Mutating a minibinder against a DUF4397 domain-containing protein

A lone aromatic residue, a tyrosine, marks the binding site on the target, a DUF4397 domain-containing protein from Dyadobacter. Next to it in the chain lie a serine and a proline, and the site also takes in a largely hydrophobic strand and an aspartate in a short helix.

Target sequence: MKHLLLITFISGSLLLGCKDSSESVGDMPAIESISFVGLPDENVTFDPRNSLITVRMPAVLEGGLKPVLKMTPGAQPVGLMSDGRVDISAFCRGSQNEPTYLRVANRTKTAAYRLNIIATGPLAAQDVYEETTFSRQSTMLKLSLPVQNQYNYVHLTRIVFENEDGSEPVVITADGATLAGCSSQPNRLSVELYSPIQQVLKPGRYKIQIGNIKFPQRLIVVD

Starting binder, 65 residues: SIKVINLTVFLKLVLKSDLSGLEKMEALKRLYENNKGDPVKAKEVEDVMKEVQPEVEEEKRRLGL

The predicted pose of the binder on its target:
Amino acid sequence: MKHLLLITFISGSLLLGCKDSSESVGDMPAIESISFVGLPDENVTFDPRNSLITVRMPAVLEGGLKPVLKMTPGAQPVGLMSDGRVDISAFCRGSQNEPTYLRVANRTKTAAYRLNIIATGPLAAQDVYEETTFSRQSTMLKLSLPVQNQYNYVHLTRIVFENEDGSEPVVITADGATLAGCSSQPNRLSVELYSPIQQVLKPGRYKIQIGNIKFPQRLIVVD
Amino acid sequence: SIKVINLTVFLKLVLKSDLSGLEKMEALKRLYENNKGDPVKAKEVEDVMKEVQPEVEEEKRRLGL
């Protein structure tokens, strides 16, 4: 029901070479089957009658959510990222009640399938050695921290930077940071802090904590 | 003790920074996107964006944008 309403109101694309309205239901683009690269089929539930795809995410999925689709003739996916991943930006922000959709289109119509992403465990840091260098001459600090269960990122509340020299920790609340969450890169938690962050971080080597998660990675601040 | 950088403190730092008007506006737009789900915080960011807007428009004129 819902996907038909979303599809049928792309009426402007029906005008060139269009047949009468009696063909619109028979010409609807559709997903016939779906899997995801590197994801076991038992982790995917496809309910075409309700236009719903449910994905139970493993702790780590190399490559992210890359769909492999069998579709009705003439249909192709729309809105995928350049590397073929589903764009889950709205889901990863957590601030909106906007559903994530996987869309397929033919020349005249679009069908939308709701993507329901279920994390299998808590968000946690991966135990790998990494350092990020930030120059105080830069206007933005970007962190990309390796995590597991990146789709369970709700309630990230603050970022703590603790200089290893023992000086006073710097706490940045979530409202002052861009926590891009799970959307940019698979198995990564993205943090963006804009200038003038260089004014609050003196040179040094910093421990990183986000919410309750203490990261083994380090931030190196230089002039 | 602990130094806390919340939205209000961060907005003050942006206003007093050496950033250009366009750089300030870019930072403010990102803070807005991060906070648009909270009407009170979104308004706080918008009010600061309004304060910066004349500097942005003057800079655009100077650069021919």
């Amino acid at each position: 029901m819902k996907h038909l309403l979303l599809i049928t109101f792309i009426s402007g694309s029906l005008l060139l070479g269009c047949k009468d309205s009696s063909e619109s239901v028979g010409d609807m683009p559709a997903i016939e089957s779906i899997s995801f690269v590197g994801l076991p089929d038992e982790n995917v539930t496809f309910d075409p009658r309700n236009s719903l795809i449910t994905v139970r995410m493993p702790a780590v999925l190399e490559g992210g959510l890359k769909p492999v689709l069998k579709m009705t003739p003439g249909a192709q996916p729309v809105g995928l990222m350049s590397d073929g991943r589903v764009d889950i930006s709205a889901f990863c922000r957590g601030s909106q009640n906007e559903p994530t959709y996987l869309r397929v289109a033919n020349r005249t119509k679009t069908a939308a399938y709701r993507l329901n992403i279920i994390a299998t465990g808590p968000l946690a840091a991966q135990d790998v050695y990494e350092e990020t260098t930030f120059s105080r001459q830069s206007t933005m600090l970007k962190l990309s921290l390796p995590v597991q269960n990146q789709y369970n990122y709700v309630h990230l509340t603050r970022i703590v930077f603790e200089n290893e020299d023992g000086s006073e920790p710097v706490v940045i609340t979530a409202d002052g940071a861009t926590l891009a969450g799970c959307s940019s890169q698979p198995n990564r938690l993205s943090v963006e802090l804009y200038s003038p962050i260089q004014q609050v971080l003196k040179p040094g080597r910093y421990k990183i904590q986000i919410g309750n998660i203490k990261f083994p990675q380090r931030l190196i601040v230089v002039d | 003790s602990i130094k806390v950088i919340n939205l209000t403190v961060f907005l003050k730092l942006v206003l007093k920074s050496d950033l250009s008007g366009l750089e300030k506006m870019e930072a403010l737009k990102r803070l807005y996107e991060n906070n648009k789900g909270d009407p009170v915080k979104a308004k706080e960011v918008e009010d600061v964006m309004k304060e910066v807007q004349p500097e942005v428009e003057e800079e655009k004129r100077r650069l021919g944008l």

Nothing here was measured; every structure and every effect on binding was predicted by computation. All mutations were made in the binder, and residues numbered above 65 belong to the target.

Mutant 1. N6E/A27Q changed two residues that only grazed the target, N6 near T173 and D175, and A27 near Y194 and S195. In the modelled complex, the mutant bound less favorably than the starting design. Its placement was uncertain, but glutamate may have been repelled by target D175, or glutamine may have been too long.

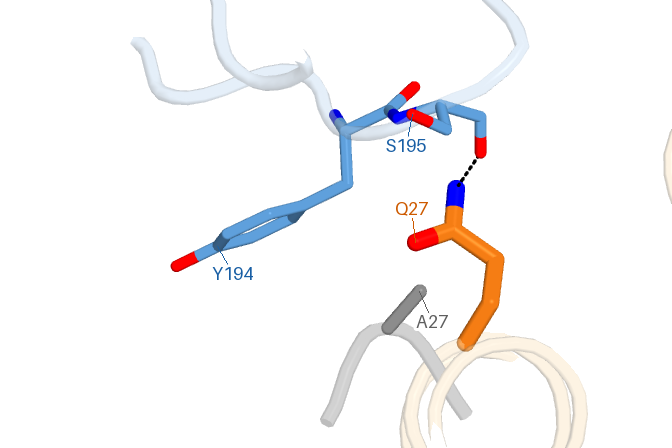
A27Q beside target Y194 and S195, with the old side chain gray, the new one orange and target residues blue. Throughout, dashed lines are the polar contacts of just the one model drawn; the text counts only contacts that most of the models share.

Mutant 2. S1Y/N34F replaced S1, which hydrogen-bonded to target E168, and N34 of the second helix, which hydrogen-bonded to the target backbone at A174 and A177. Predicted binding was weaker than that of the starting design. No reliable structure emerged, although a phenyl ring cannot supply an amide's hydrogen bonds.

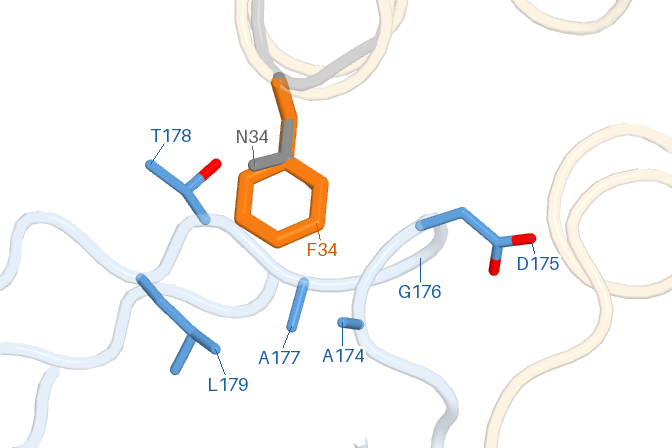
N34F, laid onto the earlier pose, beside target A174 through L179.

Mutant 3. S1Y/K3V altered the N-terminal loop, where S1 and K3 both contacted target E168 and the K3 backbone paired with P169 and V171. The complex was predicted to be looser than the starting one. Its geometry was unresolved, and S1Y, though shared with the previous mutant, could not be blamed alone.

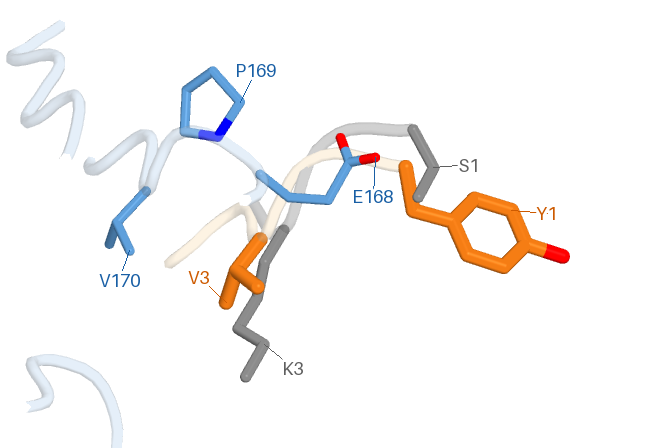
K3V and S1Y beside target E168, P169 and V170.

Mutant 4. N34H/K41Y replaced the backbone-binding N34 and the third helix's K41, which formed a salt bridge with target D175. The computed result was poorer binding than at the start. The new contacts were uncertain; losing either the amide or the positive charge was a plausible cause.

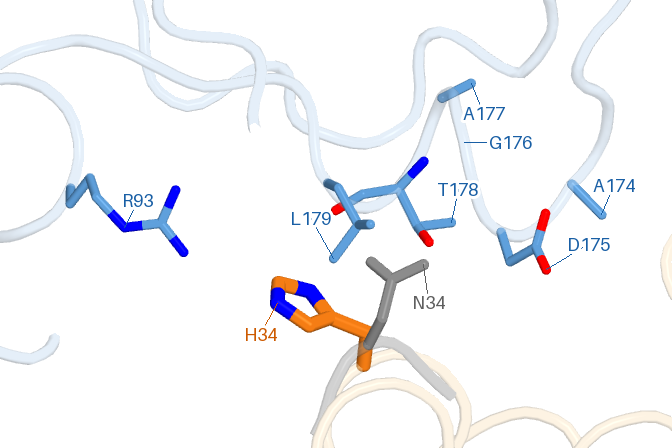
N34H beside target R93 and A174 through L179.

Mutant 5. L13Y/R30Q changed L13, which lay against target P196 from the first helix, and R30, which reached from the second to form a salt bridge with E192 and a hydrogen bond with Y194. Introducing the pair brought a decline in predicted binding, so the starting design was kept. Without a dependable structure, crowding by tyrosine and the loss of arginine's contacts both remained possible explanations.

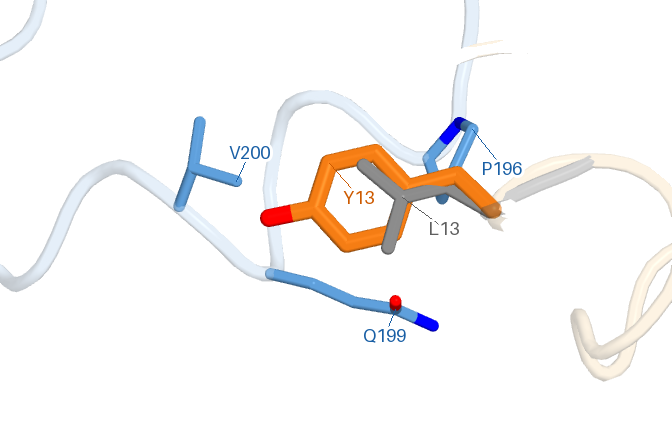
L13Y, laid onto the earlier pose, beside target P196, Q199 and V200.

Mutant 6. F10W/S20D/A27T changed F10, which rested on target G176 and P196 from the first helix, S20, a loop residue with no lasting contact, and A27, which brushed Y194 and S195. According to the structural model, binding increased, and this became the best design so far. W10 lay against target I172, P196 and I197, T27 hydrogen-bonded to the S195 backbone, and D20 stayed clear. Binder V4 gained contact with V171, while I2 and K3 lost backbone hydrogen bonds. The larger indole probably covered the hydrophobic patch more fully and the threonine hydroxyl may have added an anchor, but neither was tested alone.

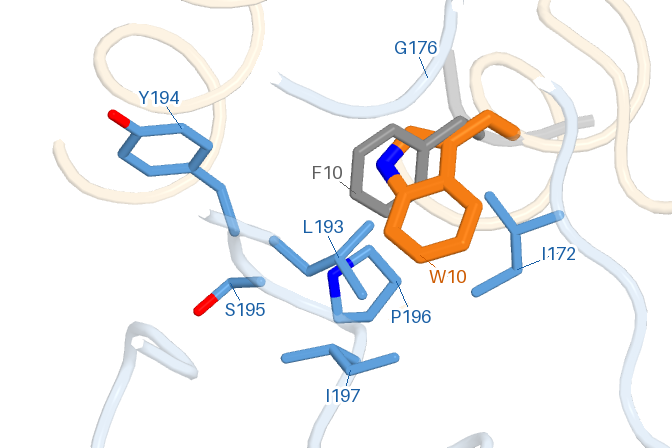
F10W among target residues including I172, P196 and I197.

Mutant 7. L13F enlarged a residue that now only skimmed target P196 and V200. In the modelled complex, it bound far less favorably than the best design so far. The binder could not be placed reliably. Together with the earlier tyrosine, this suggested that position 13 had little room for an aromatic ring.

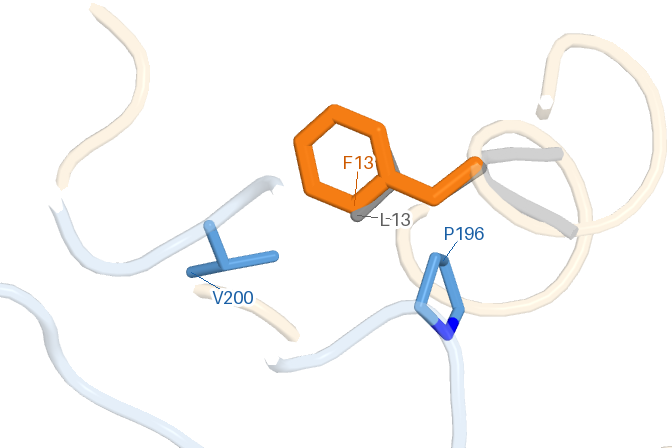
L13F beside target P196 and V200.

Mutant 8. I5F/D18H/N35D changed I5, whose backbone paired with target V171 and T173 while its side chain met I172 and V200. Of the other two, D18 grazed Q199 and N35 hydrogen-bonded to the D175 backbone. Predicted binding was much weaker than that of the best design so far. No trustworthy structure resulted, but phenylalanine may have disturbed the backbone pairing, and aspartate may have been repelled by target D175.

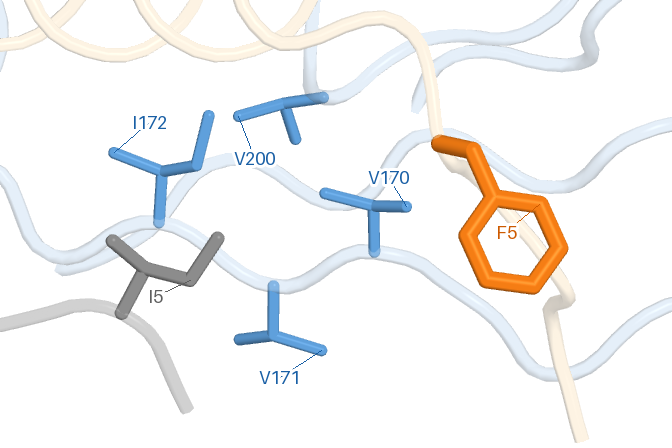
I5F, laid onto the earlier pose, beside target V170, V171, I172 and V200.

Mutant 9. R30H replaced the arginine that lay on target Y194 and hydrogen-bonded to it. The complex was predicted to be tighter, and the mutation joined the best design so far. H30 still rested on Y194, without the hydrogen bond. No new contact explained the gain, although a compact ring may lose less freedom on binding than a flexible arginine.

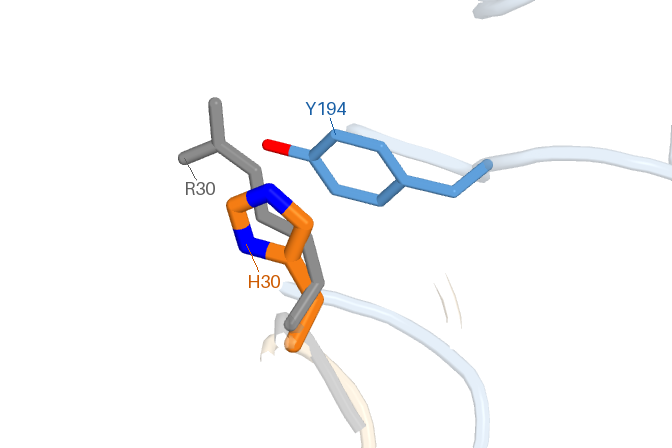
R30H beside target Y194.

Mutant 10. L19Y/N35D changed the loop residue L19, which touched target S195, and N35, the partner of the D175 backbone. The computed result was far poorer binding than for the best design so far. The new contacts were unresolved. N35D had again accompanied a large loss, consistent with charge repulsion, though the bulky tyrosine could also have contributed.

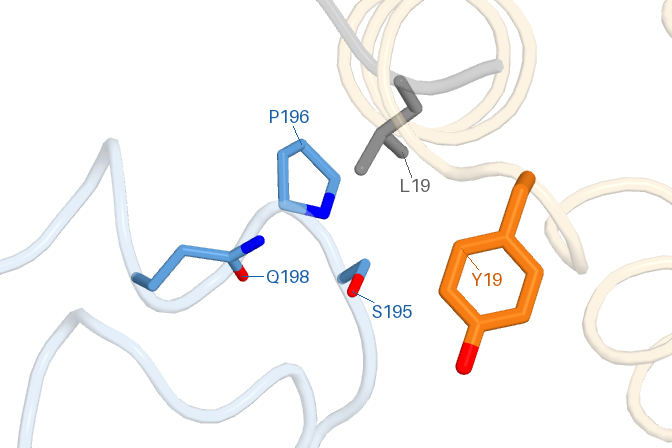
L19Y, laid onto the earlier pose, beside target S195, P196 and Q198.

Mutant 11. K3Y/N35R replaced K3, by now in only slight contact with target E168 and V171, and N35 at target D175. Introducing them brought a steep decline in predicted binding, with no dependable structure. A positive charge at position 35 had fared no better than a negative one, hinting that a small neutral amide fitted best, although K3Y clouded the comparison.

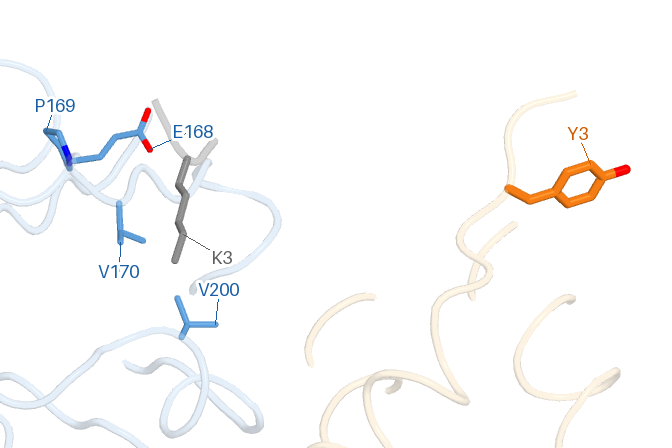
K3Y, laid onto the earlier pose, beside target E168, P169, V170 and V200.

Mutant 12. W10M/D18K/H30R changed W10 on target I172, P196 and I197, D18 near Q199, and H30 on Y194. According to the structural model, binding fell far below that of the best design so far. M10 touched Y194 and P196 but neither isoleucine, K18 had no lasting contact, R30 lay on Y194, and binder K41 settled against D175. Reversing R30H probably cost something, and uncovering the hydrophobic patch may have deepened the loss.

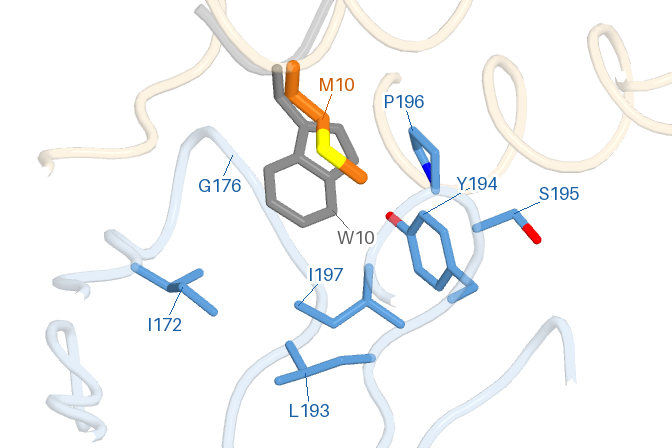
W10M among target residues including I172, Y194, P196 and I197.

Mutant 13. I2Y/I5Y/L7K replaced three aliphatic residues: I2 at target E168 and V171, I5 on the target strand, and L7 against D175. The modelled mutant bound far less favorably than the best design so far. Its placement was uncertain, but an aromatic ring at position 5 may again have been too large for the space by target I172 and V200.

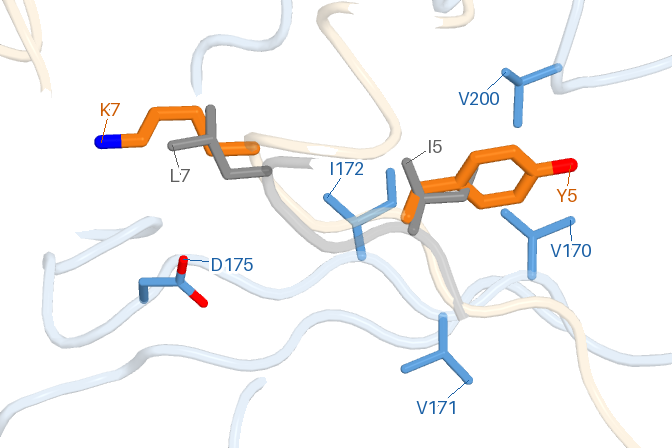
I5Y and L7K beside target residues including I172, D175 and V200.

Mutant 14. D18R/K41I changed D18, at the fringe of target Q199, and K41, the salt-bridge partner of D175. Predicted binding was much weaker than that of the best design so far. No reliable structure emerged. Isoleucine cannot pair with a carboxylate, which offered one explanation; reversing the charge at position 18 offered another.

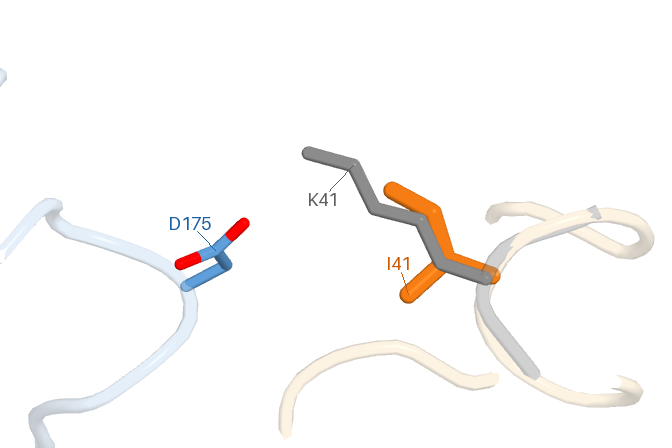
K41I, laid onto the earlier pose, beside target D175.

Mutant 15. I2P/L19D replaced I2, which touched target V171 and hydrogen-bonded to E168 through its backbone, and L19, which leaned on S195. The complex was predicted to be tighter, and both mutations entered the best design so far. D19 hydrogen-bonded to S195, P2 made no lasting contact, and binder L13 closed onto P196. A polar partner may have suited the serine, or proline may have usefully stiffened the terminus.

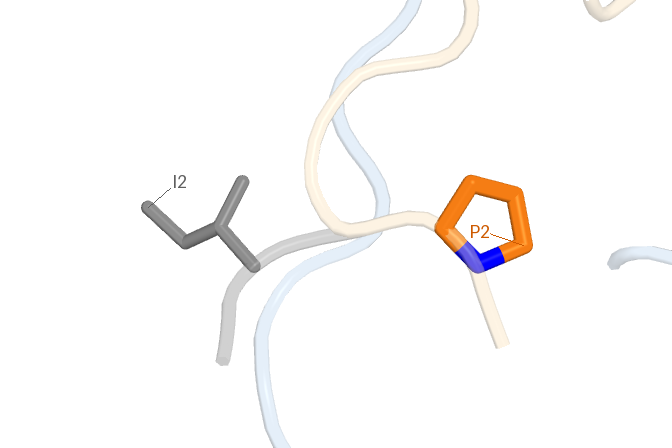
I2P, with the old binder laid onto the new pose and no target residue close enough to draw.

Mutant 16. N6T/D19L changed N6, which brushed target T173 and D175, and D19, hydrogen-bonded to S195. Computed binding was essentially unaffected, and the best design so far was kept. T6 made the same faint contacts, and L19 leaned on S195 again. Unless T6 masked a loss, the aspartate had added little, which pointed to I2P as the source of the preceding gain.

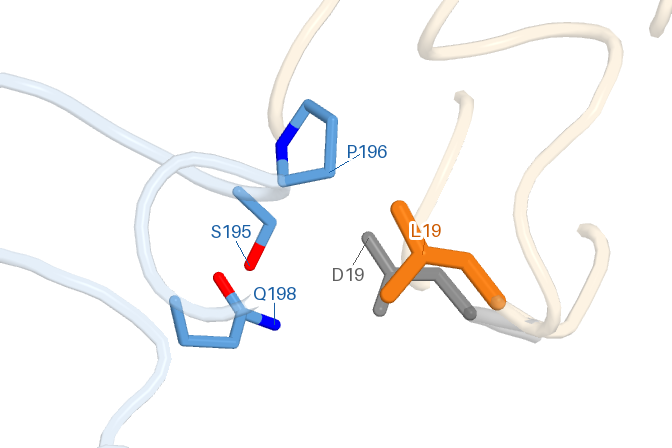
D19L beside target S195, P196 and Q198.

Mutant 17. N6T/D19S altered the same two residues, N6 near target T173 and D175, and D19 at S195. Introducing this pair improved predicted binding, and it became the best design so far. S19 hydrogen-bonded to S195, and T6 grazed only T173. Binder S17 gained contact with P196, and binder E23 touched T139 and hydrogen-bonded to S195, while L7 lost its backbone hydrogen bond to D175. Only position 19 differed from the previous mutant, so serine was favored over leucine, perhaps because its small side chain let the loop settle closer.

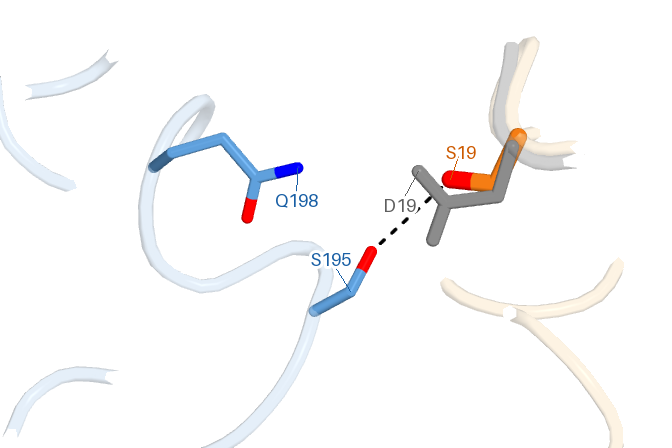
D19S beside target S195 and Q198.

Mutant 18. I5L/E23N/L31A changed I5 on the target strand and two residues of the second helix, E23 at target T139 and S195, and L31 on G176. According to the structural model, binding decreased greatly relative to the best design so far. The new contacts were unresolved. Leucine lacks the beta-branching that favors an extended backbone, and the two shortened side chains may have fallen short of their partners.

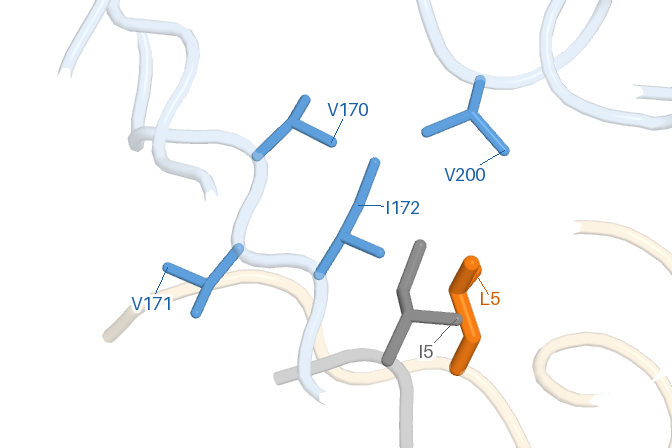
I5L beside target V170, V171, I172 and V200.

The best design overall was mutant 17, which carried I2P/N6T/F10W/L19S/S20D/A27T/R30H relative to the start. It was predicted to bind far better than the starting design, and its interface was modelled with confidence.

Final binder: SPKVITLTVWLKLVLKSDSDGLEKMETLKHLYENNKGDPVKAKEVEDVMKEVQPEVEEEKRRLGL

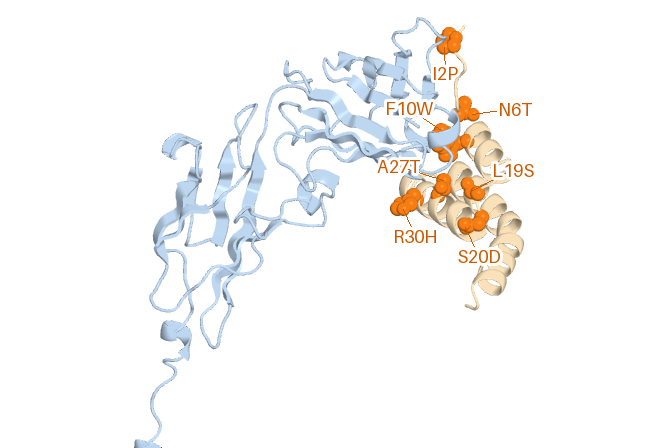
The final complex, with the target pale blue, the binder pale orange and side chains that differ from the start shown as orange spheres.

The predictions favored a binder with two hydrophobic anchors. Isoleucine at position 5 paired its backbone with target V171 and T173 while touching I172 and V200, and tryptophan at position 10 spanned I172, L193, P196 and I197. Around target S195 they favored polar partners, namely a small serine at 19, glutamate at 23 and threonine at 27, with D18 hydrogen-bonding to nearby Q199. On target Y194, histidine at 30 was preferred to arginine. The target stretch from D175 to T178 was best met by the original residues: leucine at 31, backbone-binding asparagines at 34 and 35, and a positive lysine at 41.

The clearest thing to avoid was phenylalanine at position 13. Predicted losses also accompanied aromatic residues or leucine at 5, methionine at 10, rings at 34, either charge at 35, a positive charge at 18 and removal of the charge at 41. Those mutations always came with others, so each was a caution rather than an established rule.